# Fitting a minibinder to a MoaD/ThiS family protein

The surface to be covered on this MoaD/ThiS family protein centres on strands bearing two phenylalanines, a histidine and an aspartate. Nearby loops and helices add tyrosines, arginines and tryptophans. The binder is a helical miniprotein of 76 residues.

Target sequence: MNVNFYATLRLITGKKTVSLDHLPDGVTVREVLEECFKLYPALRAELMKNDQEMLGHVHFFVNGRDVPYLPDVLETRISRSDKLDVFPAVGGGSGWGNGW

Starting binder: PSEEIREMRKENLSVLLEKAKIMVQDVKTLNLSKEQKEARRVFIKYLINLAKQFGFPDLQKKFEDLLKEFDDFVSQ

All structures and outcomes here are computed rather than measured, and real binding may differ. Each variant carries mutations in the binder and is compared with the working design, the best one so far. The starting binder cannot be placed reliably on the target, so its contacts are unknown.

## K19W

K19 in helix 1 trades a flexible, charged side chain for a bulky aromatic one. Does predicted binding go down?

Prediction: Yes, it drops. Neither version has a reliable pose, so no contact explains the loss. K19 stays.

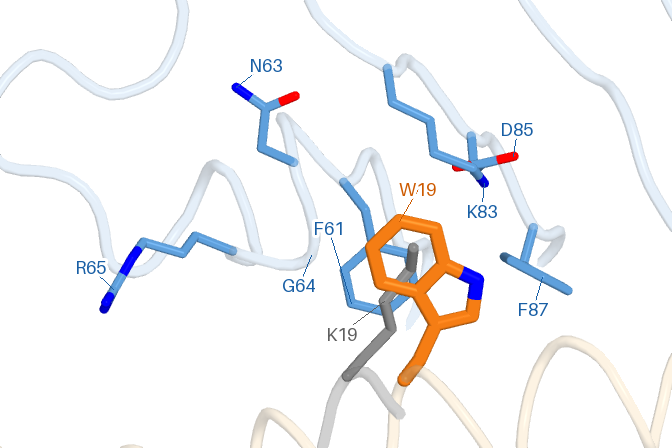
K19W near target F61, G64 and D85, with the old side chain gray, the new one orange and target residues blue. Each close-up shows one of several predicted models, with close polar atoms joined by dashes; the description keeps to bonds found in a majority of the models.

## N12L + I22N + Y46I

In helix 1, polar N12 becomes hydrophobic and I22 becomes polar, while Y46 in helix 2 loses its ring. Gain, loss or wash?

Prediction: A loss in computed binding. The binder's placement remains uncertain, and no single mutation can be blamed. The variant is set aside.

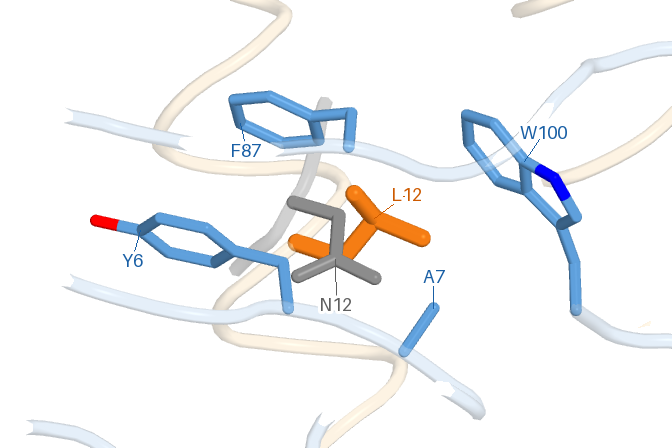
N12L with target Y6, A7, F87 and W100.

## E7K + R40Q

E7 in helix 1 reverses its charge, and R40 in helix 2 becomes neutral. Does the binder bind better in the model?

Prediction: No, it stays about the same. There is still no trustworthy interface to inspect, and neither mutation is kept.

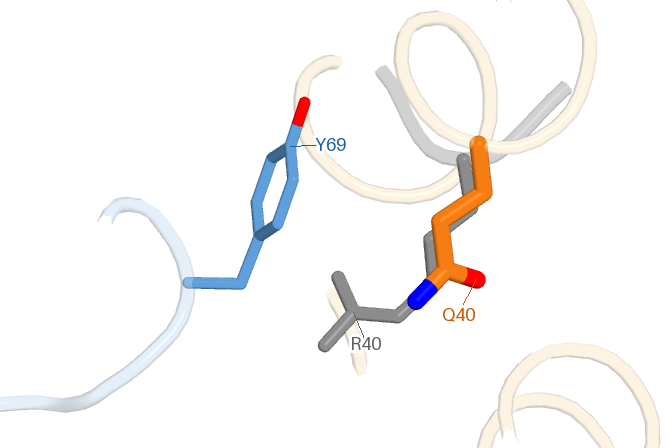
R40Q with target Y69.

## R9A

The long, positive R9 in helix 1 is cut back to a methyl group. Would the binder be expected to hold on more firmly?

Prediction: No, about as firmly as before. The arginine seems to matter little while the binder lacks a defined pose. The working design is unchanged.

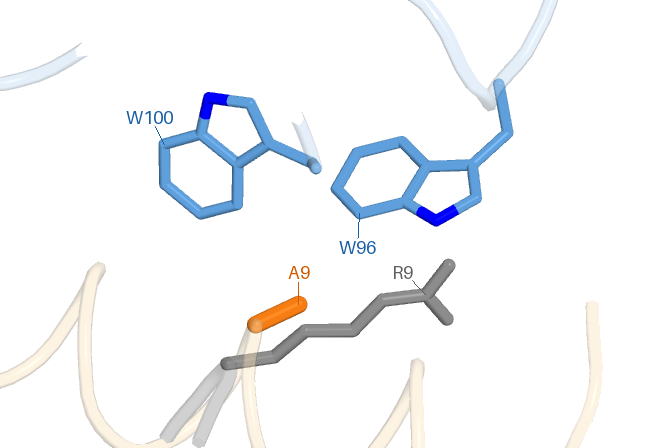
R9A with target W96 and W100.

## I22L

I22 in helix 1 becomes leucine, similarly hydrophobic but differently branched. Is that bad news for binding?

Prediction: No, the computed effect is neutral. So mild a swap plausibly changes little, and the pose remains unresolved. I22 stays.

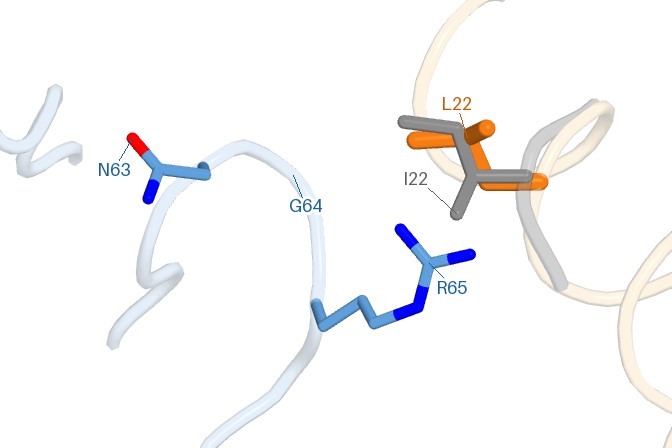
I22L with target N63, G64 and R65.

## L13I

L13 in helix 1 undergoes the opposite swap, moving its branch closer to the backbone. Does predicted binding fall?

Prediction: No, it holds steady. The model still cannot settle where the binder sits, and L13 is retained.

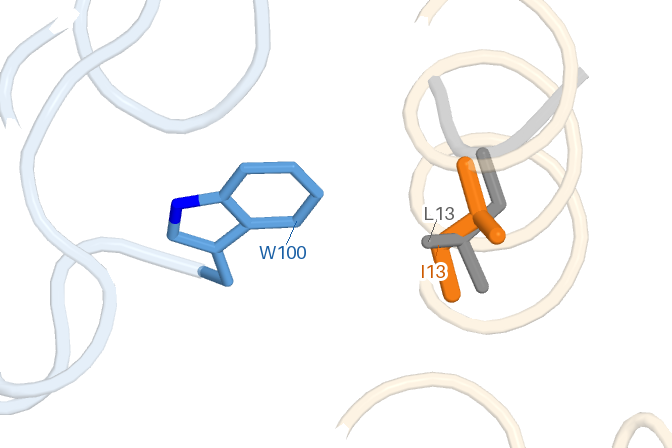
L13I with target W100.

## V15I + D26W

In helix 1, V15 grows by one carbon and acidic D26 becomes a large aromatic. Is this a gain, a loss or a wash?

Prediction: A loss in modelled binding, and both mutations are dropped. The added hydrophobic bulk yields no dependable pose, leaving the cause unknown.

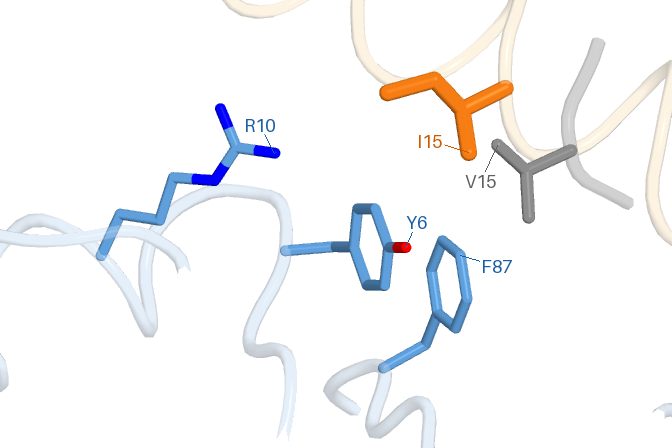
V15I with target Y6, R10 and F87.

## Y46H

Y46 in helix 2, whose partners are unknown, takes a smaller, more polar ring. Does this improve binding?

Prediction: Yes, predicted binding goes up, and Y46H enters the working design. The binder now has a credible pose, in which H46 only grazes target H57 and V90. Such light contact does not explain the gain; perhaps the smaller ring lets the rest of the binder settle.

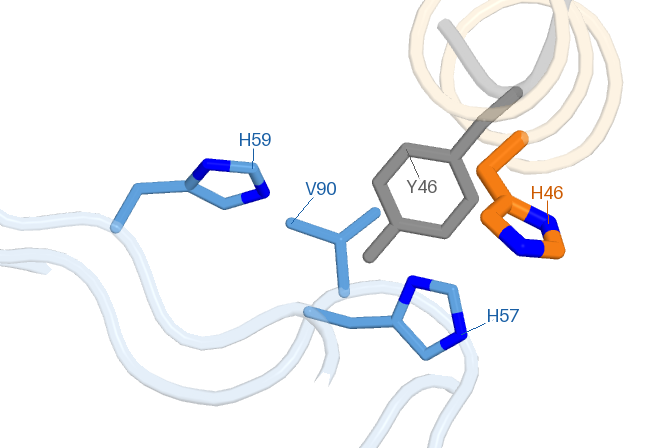
Y46H with target H57, H59 and V90.

## D26Q + R40Q

D26 in helix 1 forms a salt bridge with target R65, and R40 in helix 2 rests against target Y69. With glutamine at both positions, would the binder hold more firmly?

Prediction: No, the modelled hold is about as firm as before. Both glutamines pack against the same partners, binder Q36 reaches target Y69, and binder I22 leaves target R65. The salt bridge appears dispensable, or new packing offsets its loss. Neither mutation is kept.

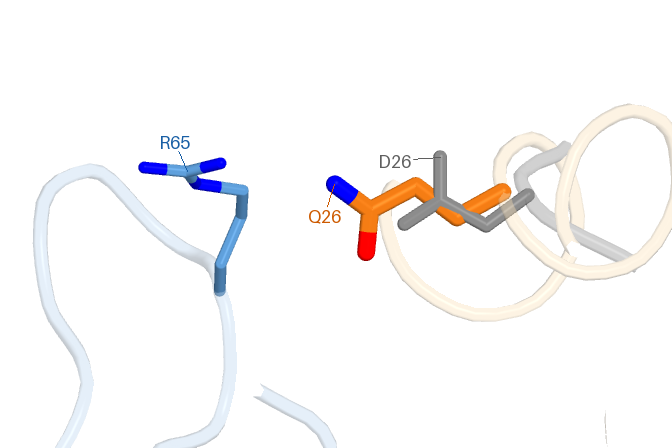
D26Q with target R65.

## N12D

N12 in helix 1 lies against target A7, F87 and W100. Aspartate has nearly the same shape but a negative charge. Is that bad news?

Prediction: No, it is very good news: predicted binding rises sharply, and N12D is carried forward. D12 forms a salt bridge with target R10, hydrogen bonds to the backbone of target A7, and touches target Y6 and W100. A short carboxylate probably suits this spot because it can engage a backbone NH and an arginine together.

Elsewhere, binder F43 meets target F61 and binder L50 meets target W96. Binder E11 gives up its own bridge to target R10, and binder R9 leaves target W100.

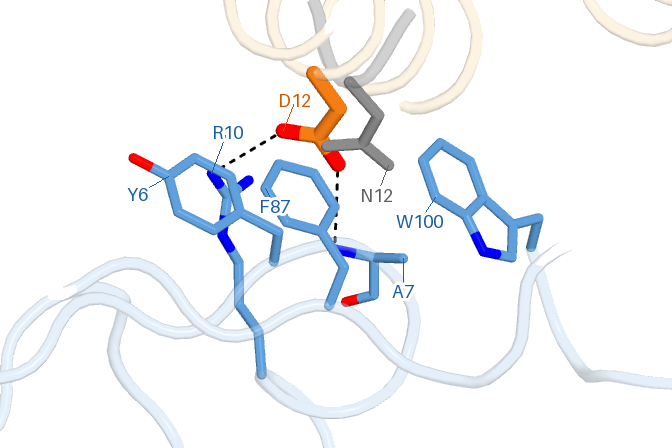
N12D with target Y6, A7, R10, F87 and W100.

## F43Q

F43 in helix 2 packs against target H59, F61 and V90. A polar amide replaces its ring. Gain, loss or wash?

Prediction: A wash in computed binding, so F43 stays. Q43 hydrogen bonds to target H59 and touches target Y69, which may compensate for the lost hydrophobic packing. Binder L50 also shifts from target W96 to V90.

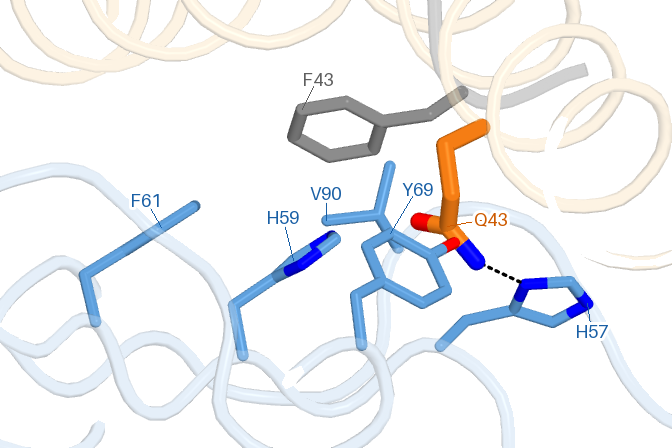
F43Q with target H59, F61, Y69 and V90.

## M8Y + D12Y + F54W

In helix 1, M8 brushes target R10, while D12 pairs with that arginine and the backbone of target A7. F54 in helix 2 leans on target W100. Do larger aromatics at all three positions improve binding?

Prediction: No, predicted binding is far worse, and the variant is discarded. The binder no longer has a reliable pose. Given the effect of N12D, losing the carboxylate is the likeliest cause, although crowding from the other mutations could contribute.

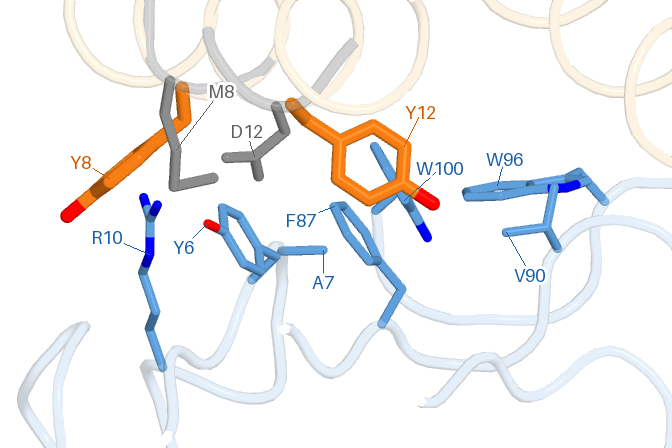
D12Y and M8Y, laid onto the working design's pose, with target Y6, A7, R10, F87 and W100.

## K19P + A39E

K19 in helix 1 lies across target F61 and G64 and forms a salt bridge with target D85. A39 in helix 2 touches target Y69. With proline and glutamate in their places, would the binder hold more firmly?

Prediction: Yes, far more firmly in the model, and both mutations are kept. P19 retains the contacts with target F61 and G64 but not D85, E39 only skims target Y69, and binder M23 leaves target F61.

These contacts do not account for so large a gain. Proline usually strains a helix, but its compact ring may fit this patch better than a long, charged lysine. Neither mutation is tested alone, so the credit cannot be assigned.

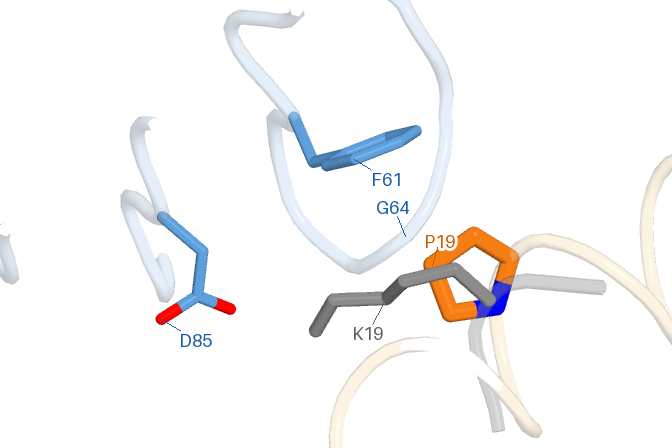
K19P with target F61, G64 and D85.

## F43R

F43 in helix 2 now rests on target H59 and F61. If arginine replaces it, does binding go down?

Prediction: Yes, computed binding drops, and F43 stays. R43 hydrogen bonds to target H59 and Y69 and forms a salt bridge with target D66, but leaves target F61. Glutamine also gives up that contact, without penalty in an earlier working design, so the cost may lie in partly burying a long, charged side chain.

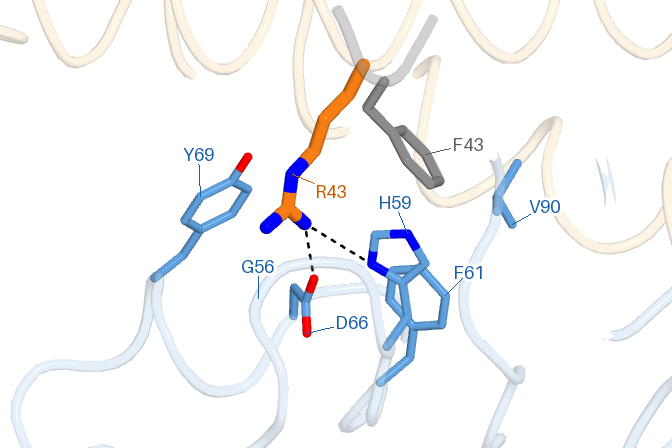
F43R with target H59, F61, D66 and Y69.

## H46Y

H46 in helix 2 now touches target V90, G91 and W96 and hydrogen bonds to the G91 backbone. Is restoring the original tyrosine bad news?

Prediction: No, it is neutral for predicted binding. Y46 keeps only the contact with target V90. Histidine's earlier advantage seems to depend on context, perhaps fading once other positions secure the pose. The working design keeps H46.

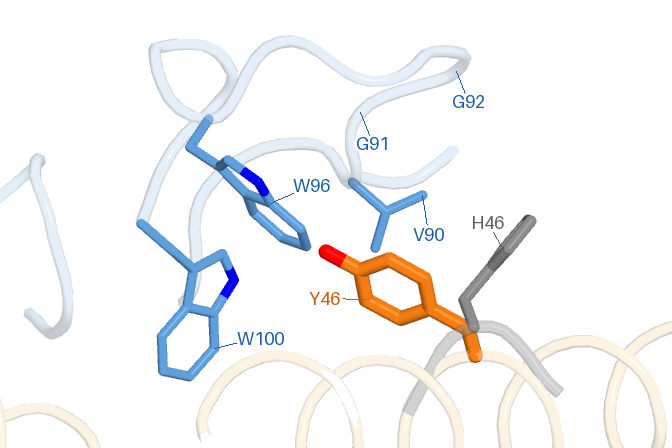
H46Y with target V90, G91 and W96.

## F54Y

F54 in helix 2 sits against target W100. Does adding a hydroxyl to the binder's ring lower binding?

Prediction: No, modelled binding holds steady. Y54 meets the same tryptophan and gains no hydrogen bond to the target, so the hydroxyl apparently adds little. This variant is not adopted.

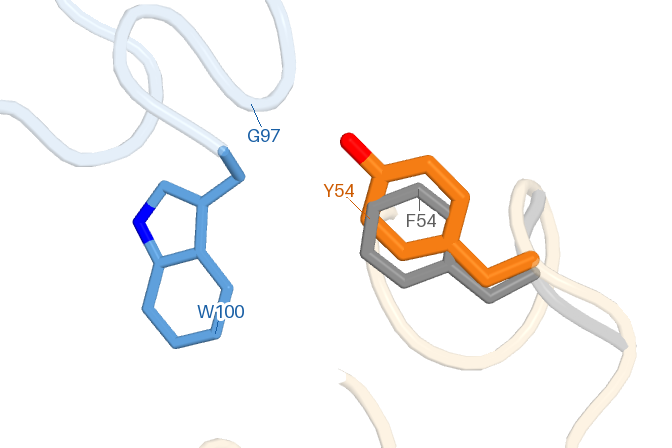
F54Y with target G97 and W100.

## L30K + R40H + F54Y

L30, in a binder loop, has no consistent target partner. In helix 2, R40 touches target Y69 and F54 touches target W100. Is changing all three a gain, a loss or a wash?

Prediction: A gain in predicted binding, and all three join the working design. H40 stays against target Y69, which also gains packing from binder Q36 and a hydrogen bond from binder E39. Y54 has no lasting target contact, and K30 lies near the like charge of target R65.

A better fit around target Y69 is a plausible cause. F54Y is neutral alone, but the other two mutations are never separated.

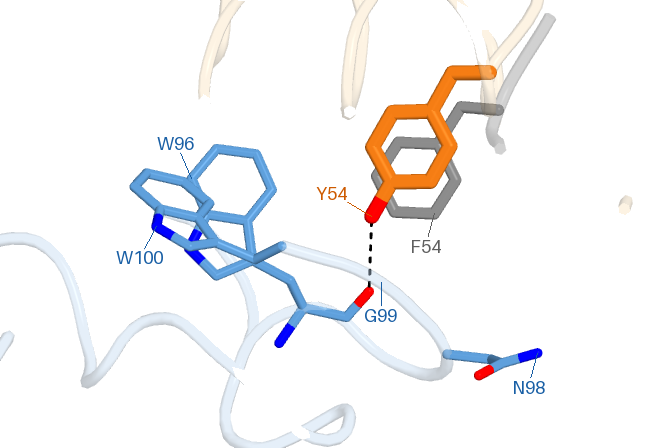
F54Y with target W96, N98, G99 and W100.

## L47Y

L47 in helix 2 makes no regular contact with the target. Does the longer reach of tyrosine improve binding?

Prediction: No, computed binding stays about the same. Y47 packs against target H59 and hydrogen bonds to it. Among other shifts, binder F43 loses target F61 and binder L16 loses target W100, so new contacts may simply replace old ones. L47 stays.

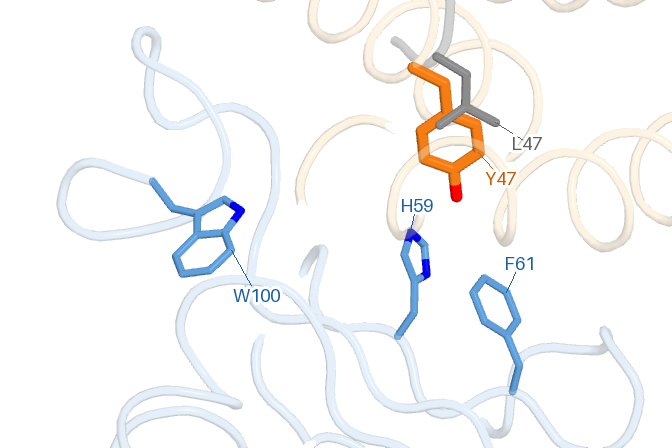
L47Y with target H59, F61 and W100.

## The resulting design

The best design overall carries N12D + K19P + L30K + A39E + R40H + Y46H + F54Y. It has a confidently modelled interface and is predicted to bind far better than the starting binder.

Final sequence: PSEEIREMRKEDLSVLLEPAKIMVQDVKTKNLSKEQKEEHRVFIKHLINLAKQYGFPDLQKKFEDLLKEFDDFVSQ

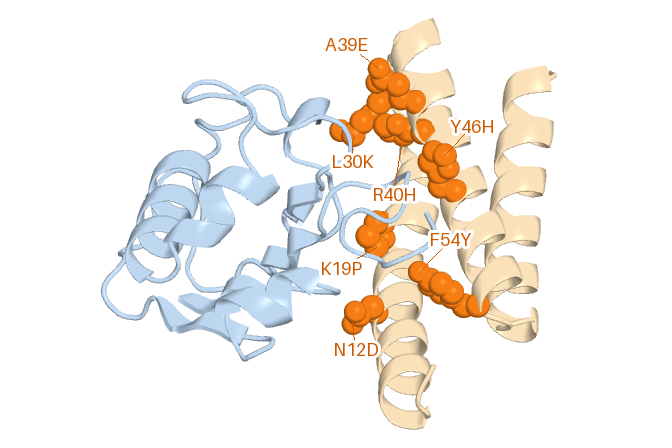
The final complex, with the target pale blue, the binder pale orange and side chains that differ from the start as orange spheres.

## What this target wants

The predictions most clearly favor aspartate at binder position 12, where it engages target R10 and the backbone of A7. Further along helix 1, they favor nonpolar packing: V15 and L16 cover target F87 and neighbouring aromatics, P19 sits on target F61 and G64, and I22 meets target G64 and R65. The evidence for P19 comes only together with E39. Binder D26 pairs with target R65, though glutamine appears tolerable there.

On helix 2, the favored arrangement surrounds target Y69 with polar Q36, E39 and H40, sets F43 against target H59 and F61, and puts L50 on target W100. Glutamine can stand in at position 43, while histidine at 46 helps early and matters little later.

The predictions argue against arginine at position 43 and against loading positions 8, 12 and 54 together with larger aromatics. They also caution against judging a mutation by its new hydrogen bonds or salt bridges alone, since these accompany gains, losses and washes alike.